Researcher: The target is a hemerythrin-like domain-containing protein from Alphaproteobacteria.

Target sequence: MKVGIPSVDFEHKALIDEINALGDLLETNTAVDKITARLGAIHALIEGHFALEEKIMLDMGYNGYHAHKEDHNRLLEQIRDIMDDTVVADQVDIAATLGARLDAWFSVHLRTFDRSFHTHIKS

Starting binder: PPPESARELRRFRLGLLLHFATSSGDDALAEEVRRLYDRFEESDGLLSDAEFRRGWRSIEEEVQ

This is the structural model for those sequences.
Amino acid sequence: MKVGIPSVDFEHKALIDEINALGDLLETNTAVDKITARLGAIHALIEGHFALEEKIMLDMGYNGYHAHKEDHNRLLEQIRDIMDDTVVADQVDIAATLGARLDAWFSVHLRTFDRSFHTHIKS
Amino acid sequence: PPPESARELRRFRLGLLLHFATSSGDDALAEEVRRLYDRFEESDGLLSDAEFRRGWRSIEEEVQ
Repeated sequence: MKVGIPSVDFEHKALIDEINALGDLLETNTAVDKITARLGAIHALIEGHFALEEKIMLDMGYNGYHAHKEDHNRLLEQIRDIMDDTVVADQVDIAATLGARLDAWFSVHLRTFDRSFHTHIKS
Repeated sequence: PPPESARELRRFRLGLLLHFATSSGDDALAEEVRRLYDRFEESDGLLSDAEFRRGWRSIEEEVQ
């Protein structure tokens, strides 16, 4: 069942579409410009999602708001750094390393932030 | 078995989508993503392309 909020449901489909497009481009040895464009779209989706989480935290008066917002800002800077590196990289280097960088980038956020915030909501 | 870079990208894809679904309260999508994620992690990322694509297709169907 969908969440029932049109902007959220659209965001999930858009994320899947962009993730699929990125994977296809990496498998087909495609030009760096196209890979960078997909990363930009994913970055925008992440930025919008973080803004939604931050709004929820503010609305709830969540004590961890400022720390999570700073963490979100740091994470967004790190993905921008990945994008900047991709712009100047060879396609072979991108195909070999991008997965590792994205996985490492997100794993820290998922394990620390998501667990803390979700525990607070459910309590 | 898929190369390491492909396995790492797959883990990123699953993790990001699981985060979006969970934090948005989309329990149905989160359950589908978690199902594939658990099998992926149990195999240490070594699910075959066919097995991964089958699970990913189920996720795609959930958002349609």

Modeller: All structures and binding outcomes here are computed predictions, not measurements.

Researcher: The first trial changes the binder's aspartate 26 to serine and tryptophan 56 to leucine. What happens?

Modeller: It ranks far worse than the parent, meaning the best design so far. Asp26 hydrogen-bonds to target His12, while Trp56 rests on target Ile19 and hydrogen-bonds to Asn20. Smaller side chains may lose these contacts, but the variant has no reliable pose to confirm that.

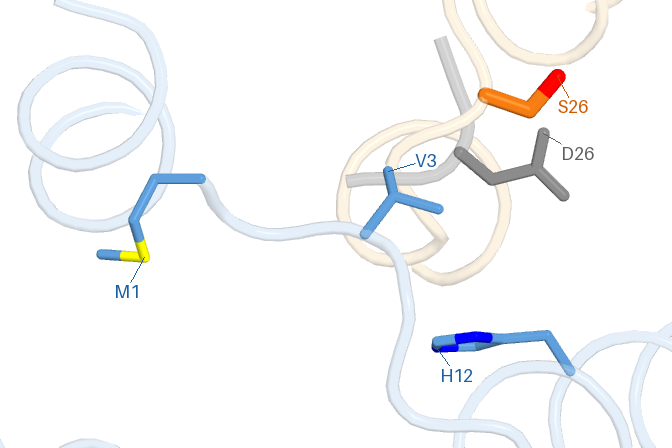
Aspartate 26 to serine near target Val3 and His12, with the old side chain gray, the new one orange and target residues blue. These views use one predicted model apiece and draw its polar contacts as dashes; some don't hold up in repeat predictions, and the text doesn't count them.

Researcher: What about isoleucine 59 to lysine?

Modeller: That is predicted to be very damaging. Ile59 only grazes target Ile16, yet with lysine the binder cannot be placed confidently. So light a contact explains little, though a charge may be unwelcome in this nonpolar spot.

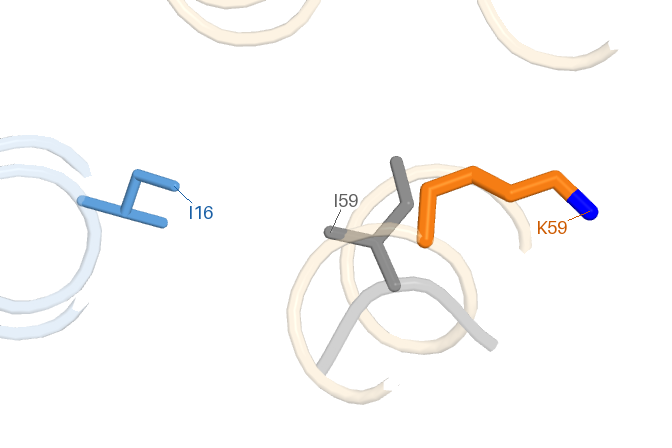
Isoleucine 59 to lysine beside target Ile16.

Researcher: And leucine 29 to methionine?

Modeller: It ranks worse. Leu29 sits against target His12, whereas methionine only brushes His12 and Ile16. Hydrogen bonds to target Met1 and Lys2 also disappear. Branched leucine may support this region better than a flexible chain.

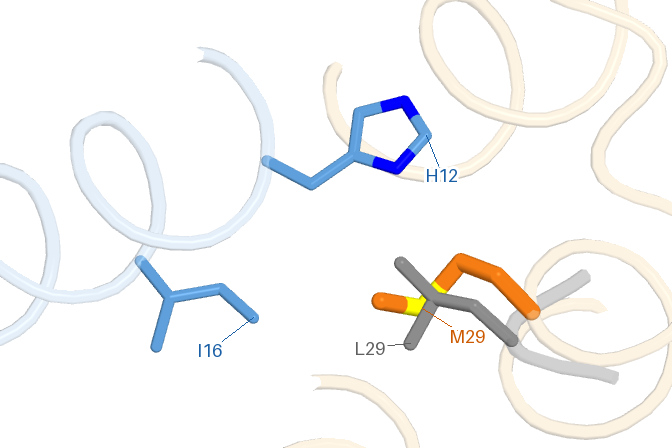
Leucine 29 to methionine beside target His12 and Ile16.

Researcher: How do leucine 16 to phenylalanine and phenylalanine 20 to asparagine fare?

Modeller: Together they are computed to be highly unfavorable. Both parent residues touch target Leu15 and Ile46, and Phe20 also reaches target His12, Leu45 and His49. No convincing pose emerges. Crowding at 16 or losing the nonpolar ring at 20 could be responsible.

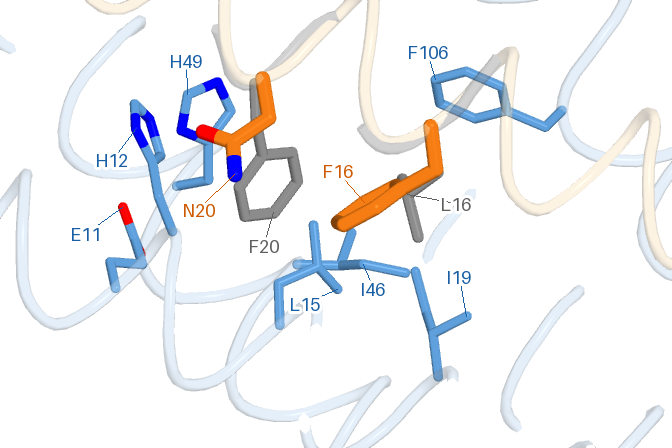
Leucine 16 to phenylalanine and phenylalanine 20 to asparagine, overlaid on the parent's pose near target Leu15, Ile46 and His49.

Researcher: Serine 24 to glutamine, with valine 63 to phenylalanine?

Modeller: This pair ranks far worse. Ser24 hydrogen-bonds to target His12, and Val63 touches target Ile16 while its backbone bonds to Lys2. The larger replacements may not fit, although their placement is uncertain.

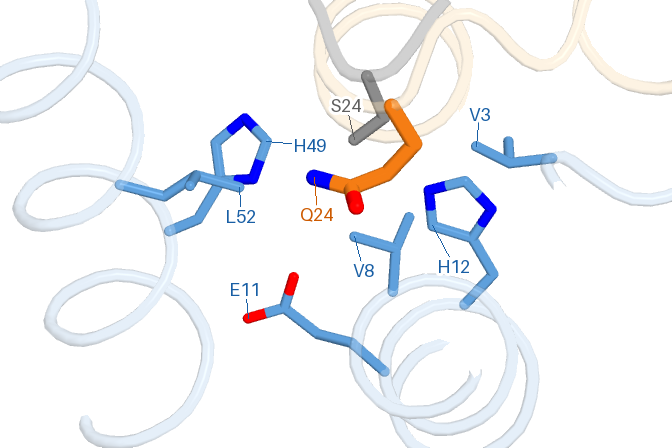
Serine 24 to glutamine, overlaid on the parent's pose near target Val8, His12 and His49.

Researcher: What does glutamate 8 to histidine do?

Modeller: It is predicted to be beneficial and becomes the parent. His8 keeps glutamate's contacts with target Gly99 and Ala100 and adds a hydrogen bond to Asp103. A donor plausibly suits that acidic neighbor better than another negative charge. Binder Ser5 also gains a bond to the target backbone at Ala96, while binder Gln64 loses one to target Lys2.

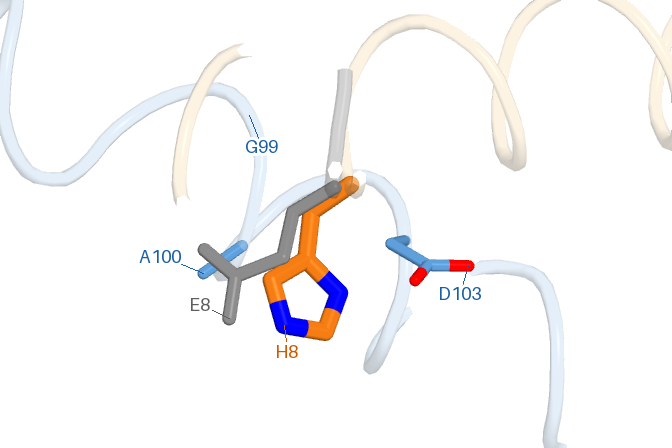
Glutamate 8 to histidine beside target Gly99, Ala100 and Asp103.

Researcher: And arginine 53 to asparagine with tryptophan 56 to histidine?

Modeller: They are predicted to be very harmful. In the parent, Arg53 forms a salt bridge with target Glu27, and Trp56 covers target Ile19. The variant lacks a trustworthy pose, perhaps from losing the charge, the broad ring or both.

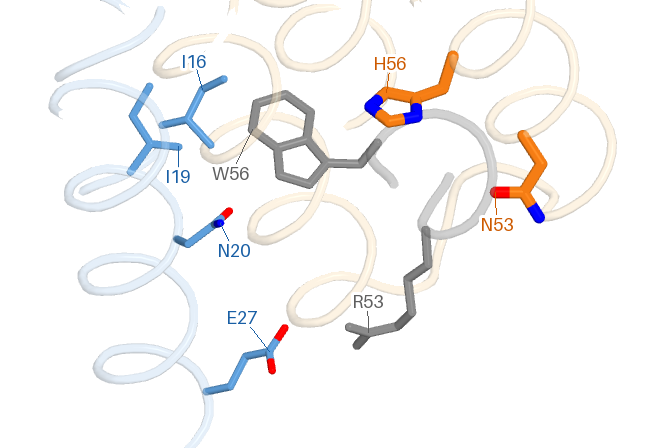
Arginine 53 to asparagine and tryptophan 56 to histidine, overlaid on the parent's pose near target Ile19, Asn20 and Glu27.

Researcher: How about serine 5 to tyrosine?

Modeller: It ranks worse. Ser5 hydrogen-bonds to the target backbone at Ala95 and Ala96, while tyrosine touches both without those bonds. A new salt bridge from binder Asp27 to target Lys122 does not rescue it.

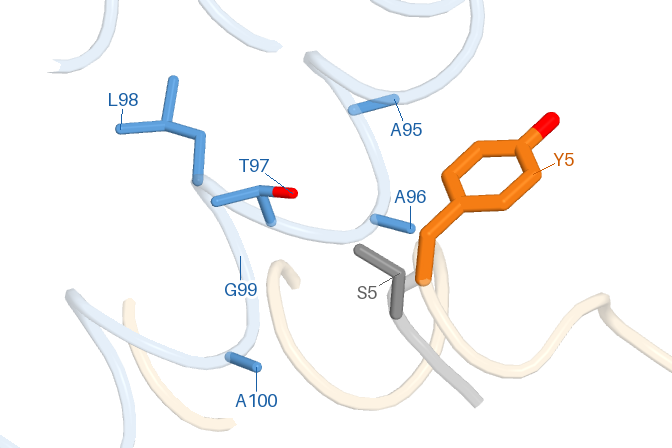
Serine 5 to tyrosine near target Ala95 and Ala96.

Researcher: Then serine 5 to alanine, with glutamate 41 to aspartate?

Modeller: That is predicted to be neutral, and the parent stays. Ala5 touches target Ala96 without serine's hydrogen bonds, and neither residue at 41 makes lasting target contact. Those bonds thus seem dispensable, suggesting that tyrosine's problem is bulk.

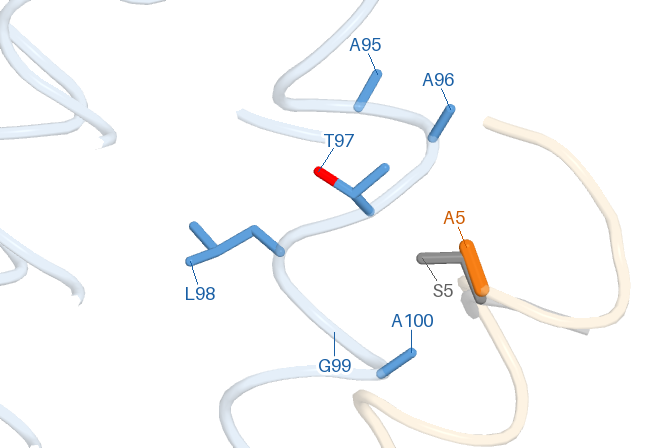
Serine 5 to alanine near target Ala95 and Ala96.

Researcher: What comes of leucine 9 to phenylalanine and histidine 19 to tyrosine?

Modeller: The pair ranks better, and both carry forward. Leu9 touches target Leu26 and Gly99, whereas Phe9 spreads across Leu22, Gly23, Leu26 and Leu102. Tyr19 keeps histidine's hydrogen bond to target Glu53, loses the one to Asp114, and trades target Leu110 and Phe113 for His49 and Phe50. The larger rings probably fill these surfaces more fully, but neither change can be credited alone.

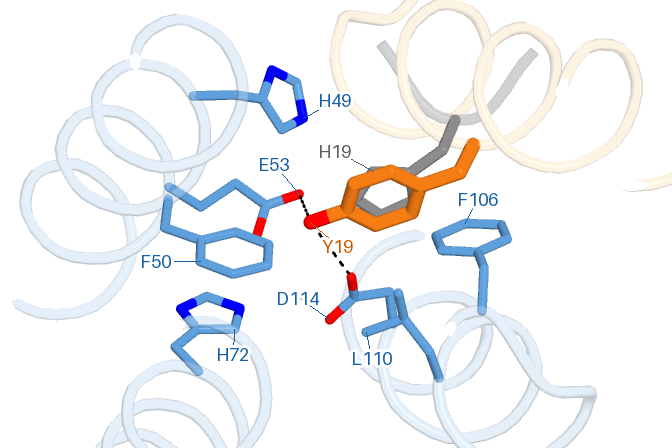
Histidine 19 to tyrosine among target His49, Phe50, Glu53 and Phe106.

Researcher: And leucine 16 to phenylalanine with tyrosine 19 to phenylalanine?

Modeller: They are predicted to be strongly deleterious. Phe16 meets the same target residues as leucine: Leu15, Ile46 and Phe106. Phe19, lacking the hydroxyl, loses the bond to target Glu53 and shifts toward His109 and Phe113. That loss may matter, but Phe16 also appears in the earlier unfavorable pair, so crowding remains plausible.

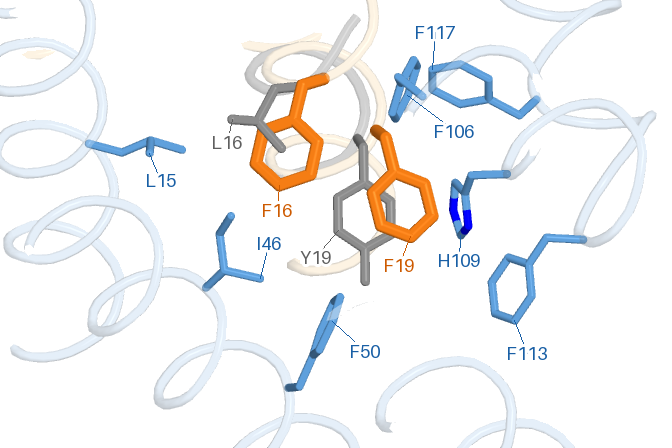
Leucine 16 to phenylalanine and tyrosine 19 to phenylalanine among target Leu15, Ile46, Phe50 and Phe106.

Researcher: Serine 23 to leucine, plus tryptophan 56 to glutamine?

Modeller: This trial ranks far worse, with no dependable pose. Leucine cannot reproduce serine's hydrogen bonds to target His49 and Glu53, and glutamine offers target Ile19 less nonpolar surface than tryptophan. Either could account for the drop.

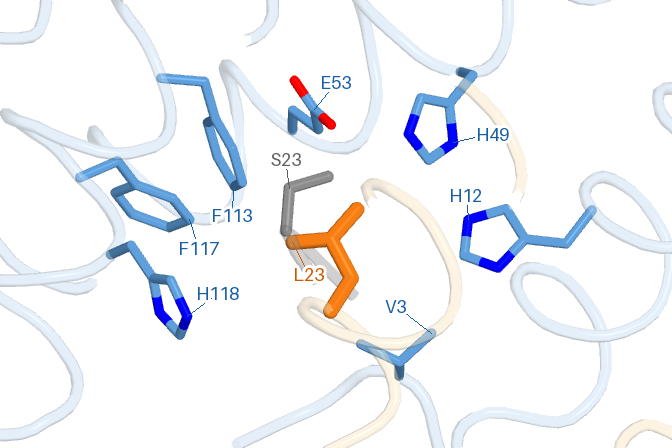
Serine 23 to leucine near target His49 and Glu53.

Researcher: What about phenylalanine 9 to isoleucine?

Modeller: It is computed to be unfavorable. Ile9 touches target Leu26 and Gly99, as leucine does, giving up Leu22, Gly23 and Leu102. This isolated change suggests that the ring's reach matters beyond simply being nonpolar.

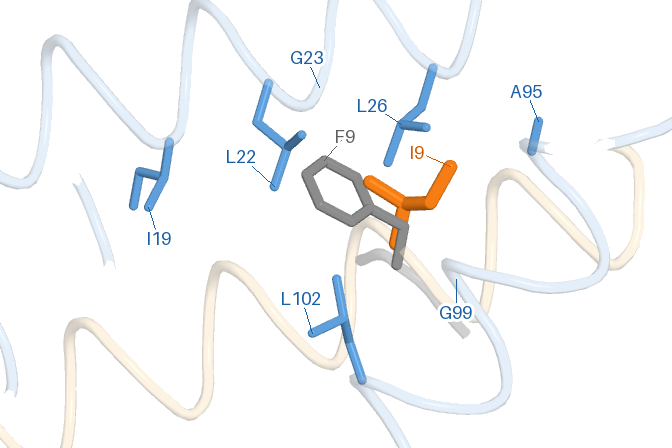
Phenylalanine 9 to isoleucine among target Leu22, Gly23, Leu26 and Leu102.

Researcher: How do arginine 13 to alanine and serine 23 to threonine fare?

Modeller: They are predicted to be advantageous and form the new parent. Ala13 still touches target Ile19 but drops arginine's hydrogen bond to Asn20, and binder Phe9 now reaches Ile19 too. Thr23 keeps the bonds to target His49 and Glu53 while adding packing against Glu53. Extra room for Phe9 or threonine's methyl group could explain the gain.

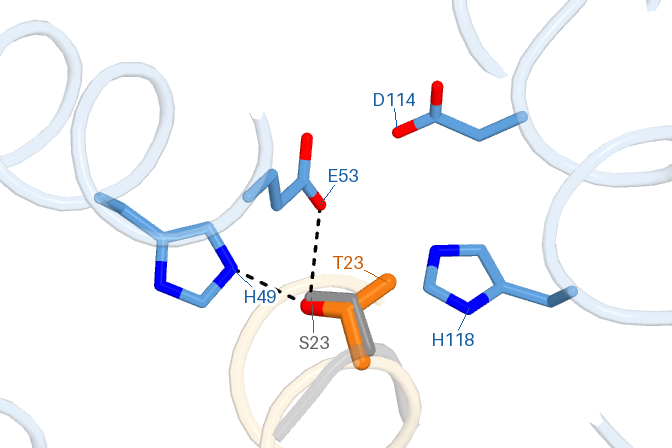
Serine 23 to threonine beside target His49 and Glu53.

Researcher: And phenylalanine 12 to methionine with threonine 23 to asparagine?

Modeller: That ranks far worse. Phe12 lies against target Leu102, Asp103, Trp105 and Phe106. Methionine retains only Leu102 of these, moving toward Leu98 and Gly99. Asn23 bonds to target Glu53 and Asp114 but loses His49. Binder Ser5 and His8 also shed contacts, suggesting that the helix sits differently.

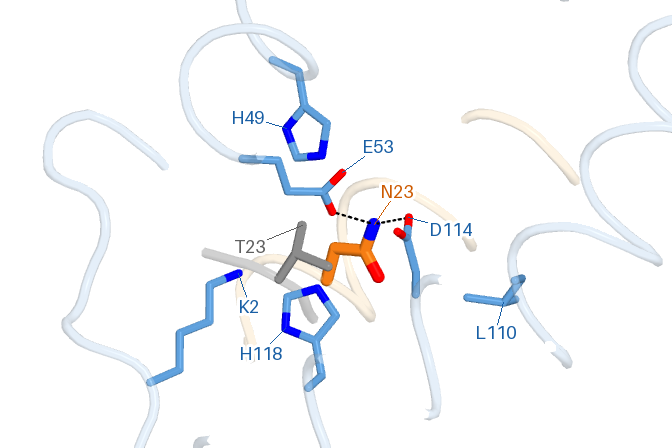
Threonine 23 to asparagine near target His49, Glu53 and Asp114.

Researcher: What of phenylalanine 12 to histidine with threonine 23 to tyrosine?

Modeller: These are predicted to be very damaging. The histidine bonds to the target backbone at Gly99 but misses Trp105 and Phe106. Tyr23 leaves target His49 and Glu53 for Phe113, Asp114 and Phe117, and binder His8 loses its bond to target Asp103. The new contacts apparently cannot replace the old.

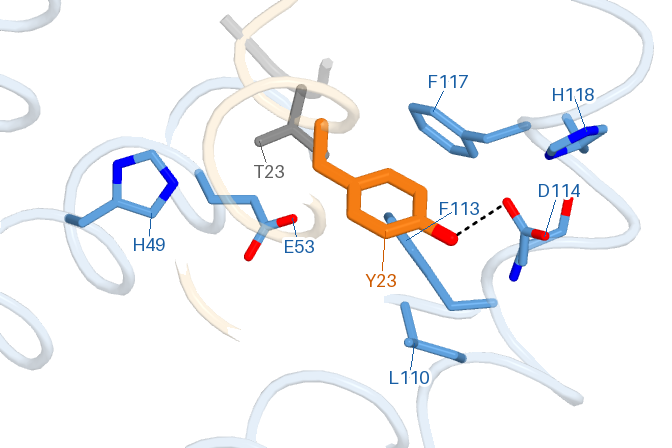
Threonine 23 to tyrosine near target Glu53, Phe113, Asp114 and Phe117.

Researcher: Phenylalanine 12 to arginine, with glutamate 60 to aspartate?

Modeller: The combination is computed to be highly unfavorable, and its pose is unresolved. Arginine would bring charge to the patch Phe12 covers around target Trp105 and Phe106. Aspartate may be too short to keep glutamate's hydrogen bond to target Asn20.

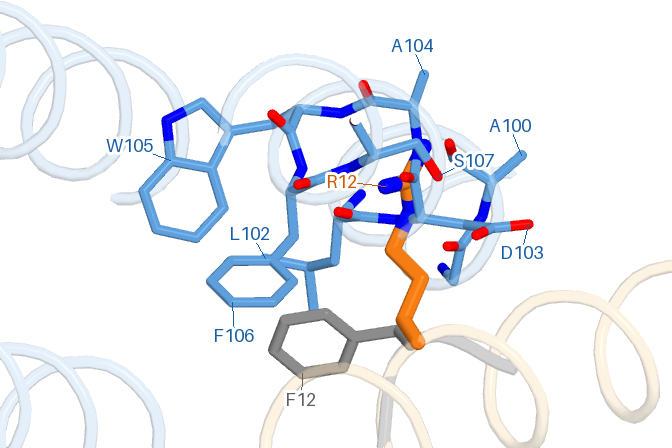
Phenylalanine 12 to arginine, overlaid on the parent's pose near target Leu102, Asp103, Trp105 and Phe106.

Researcher: Which design is best overall?

Modeller: The one combining glutamate 8 to histidine, leucine 9 to phenylalanine, arginine 13 to alanine, histidine 19 to tyrosine and serine 23 to threonine. It ranks far better than the start, with a confidently predicted interface.

Final binder: PPPESARHFRRFALGLLLYFATTSGDDALAEEVRRLYDRFEESDGLLSDAEFRRGWRSIEEEVQ

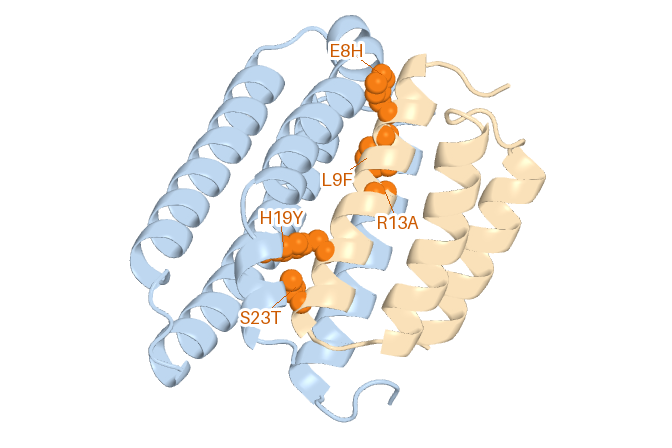
The final complex, with the target pale blue, the binder pale orange and side chains that differ from the start as orange spheres.

Researcher: What does this target want from a binder?

Modeller: The predictions favor a nonpolar face on the binder's first helix, with aromatic rings at 9, 12 and 20 and leucine at 16. Beside it, they favor hydrogen-bonding side chains: His8 for target Asp103, Tyr19 for target Glu53 and, in the final complex, Asp114, and compact Thr23 for target His49 and Glu53. Small residues suit binder positions 5 and 13, while Leu29, Ile59 and Trp56 appear worth keeping.

They disfavor bulk at binder position 5 and lysine at 59. They also argue against enlarging 16, 24 or 63, putting large residues at 23, or replacing the rings at 12, 20 and 56. Single changes support the preferences at 5, 8, 9, 29 and 59, while the rest come from paired changes and are less certain.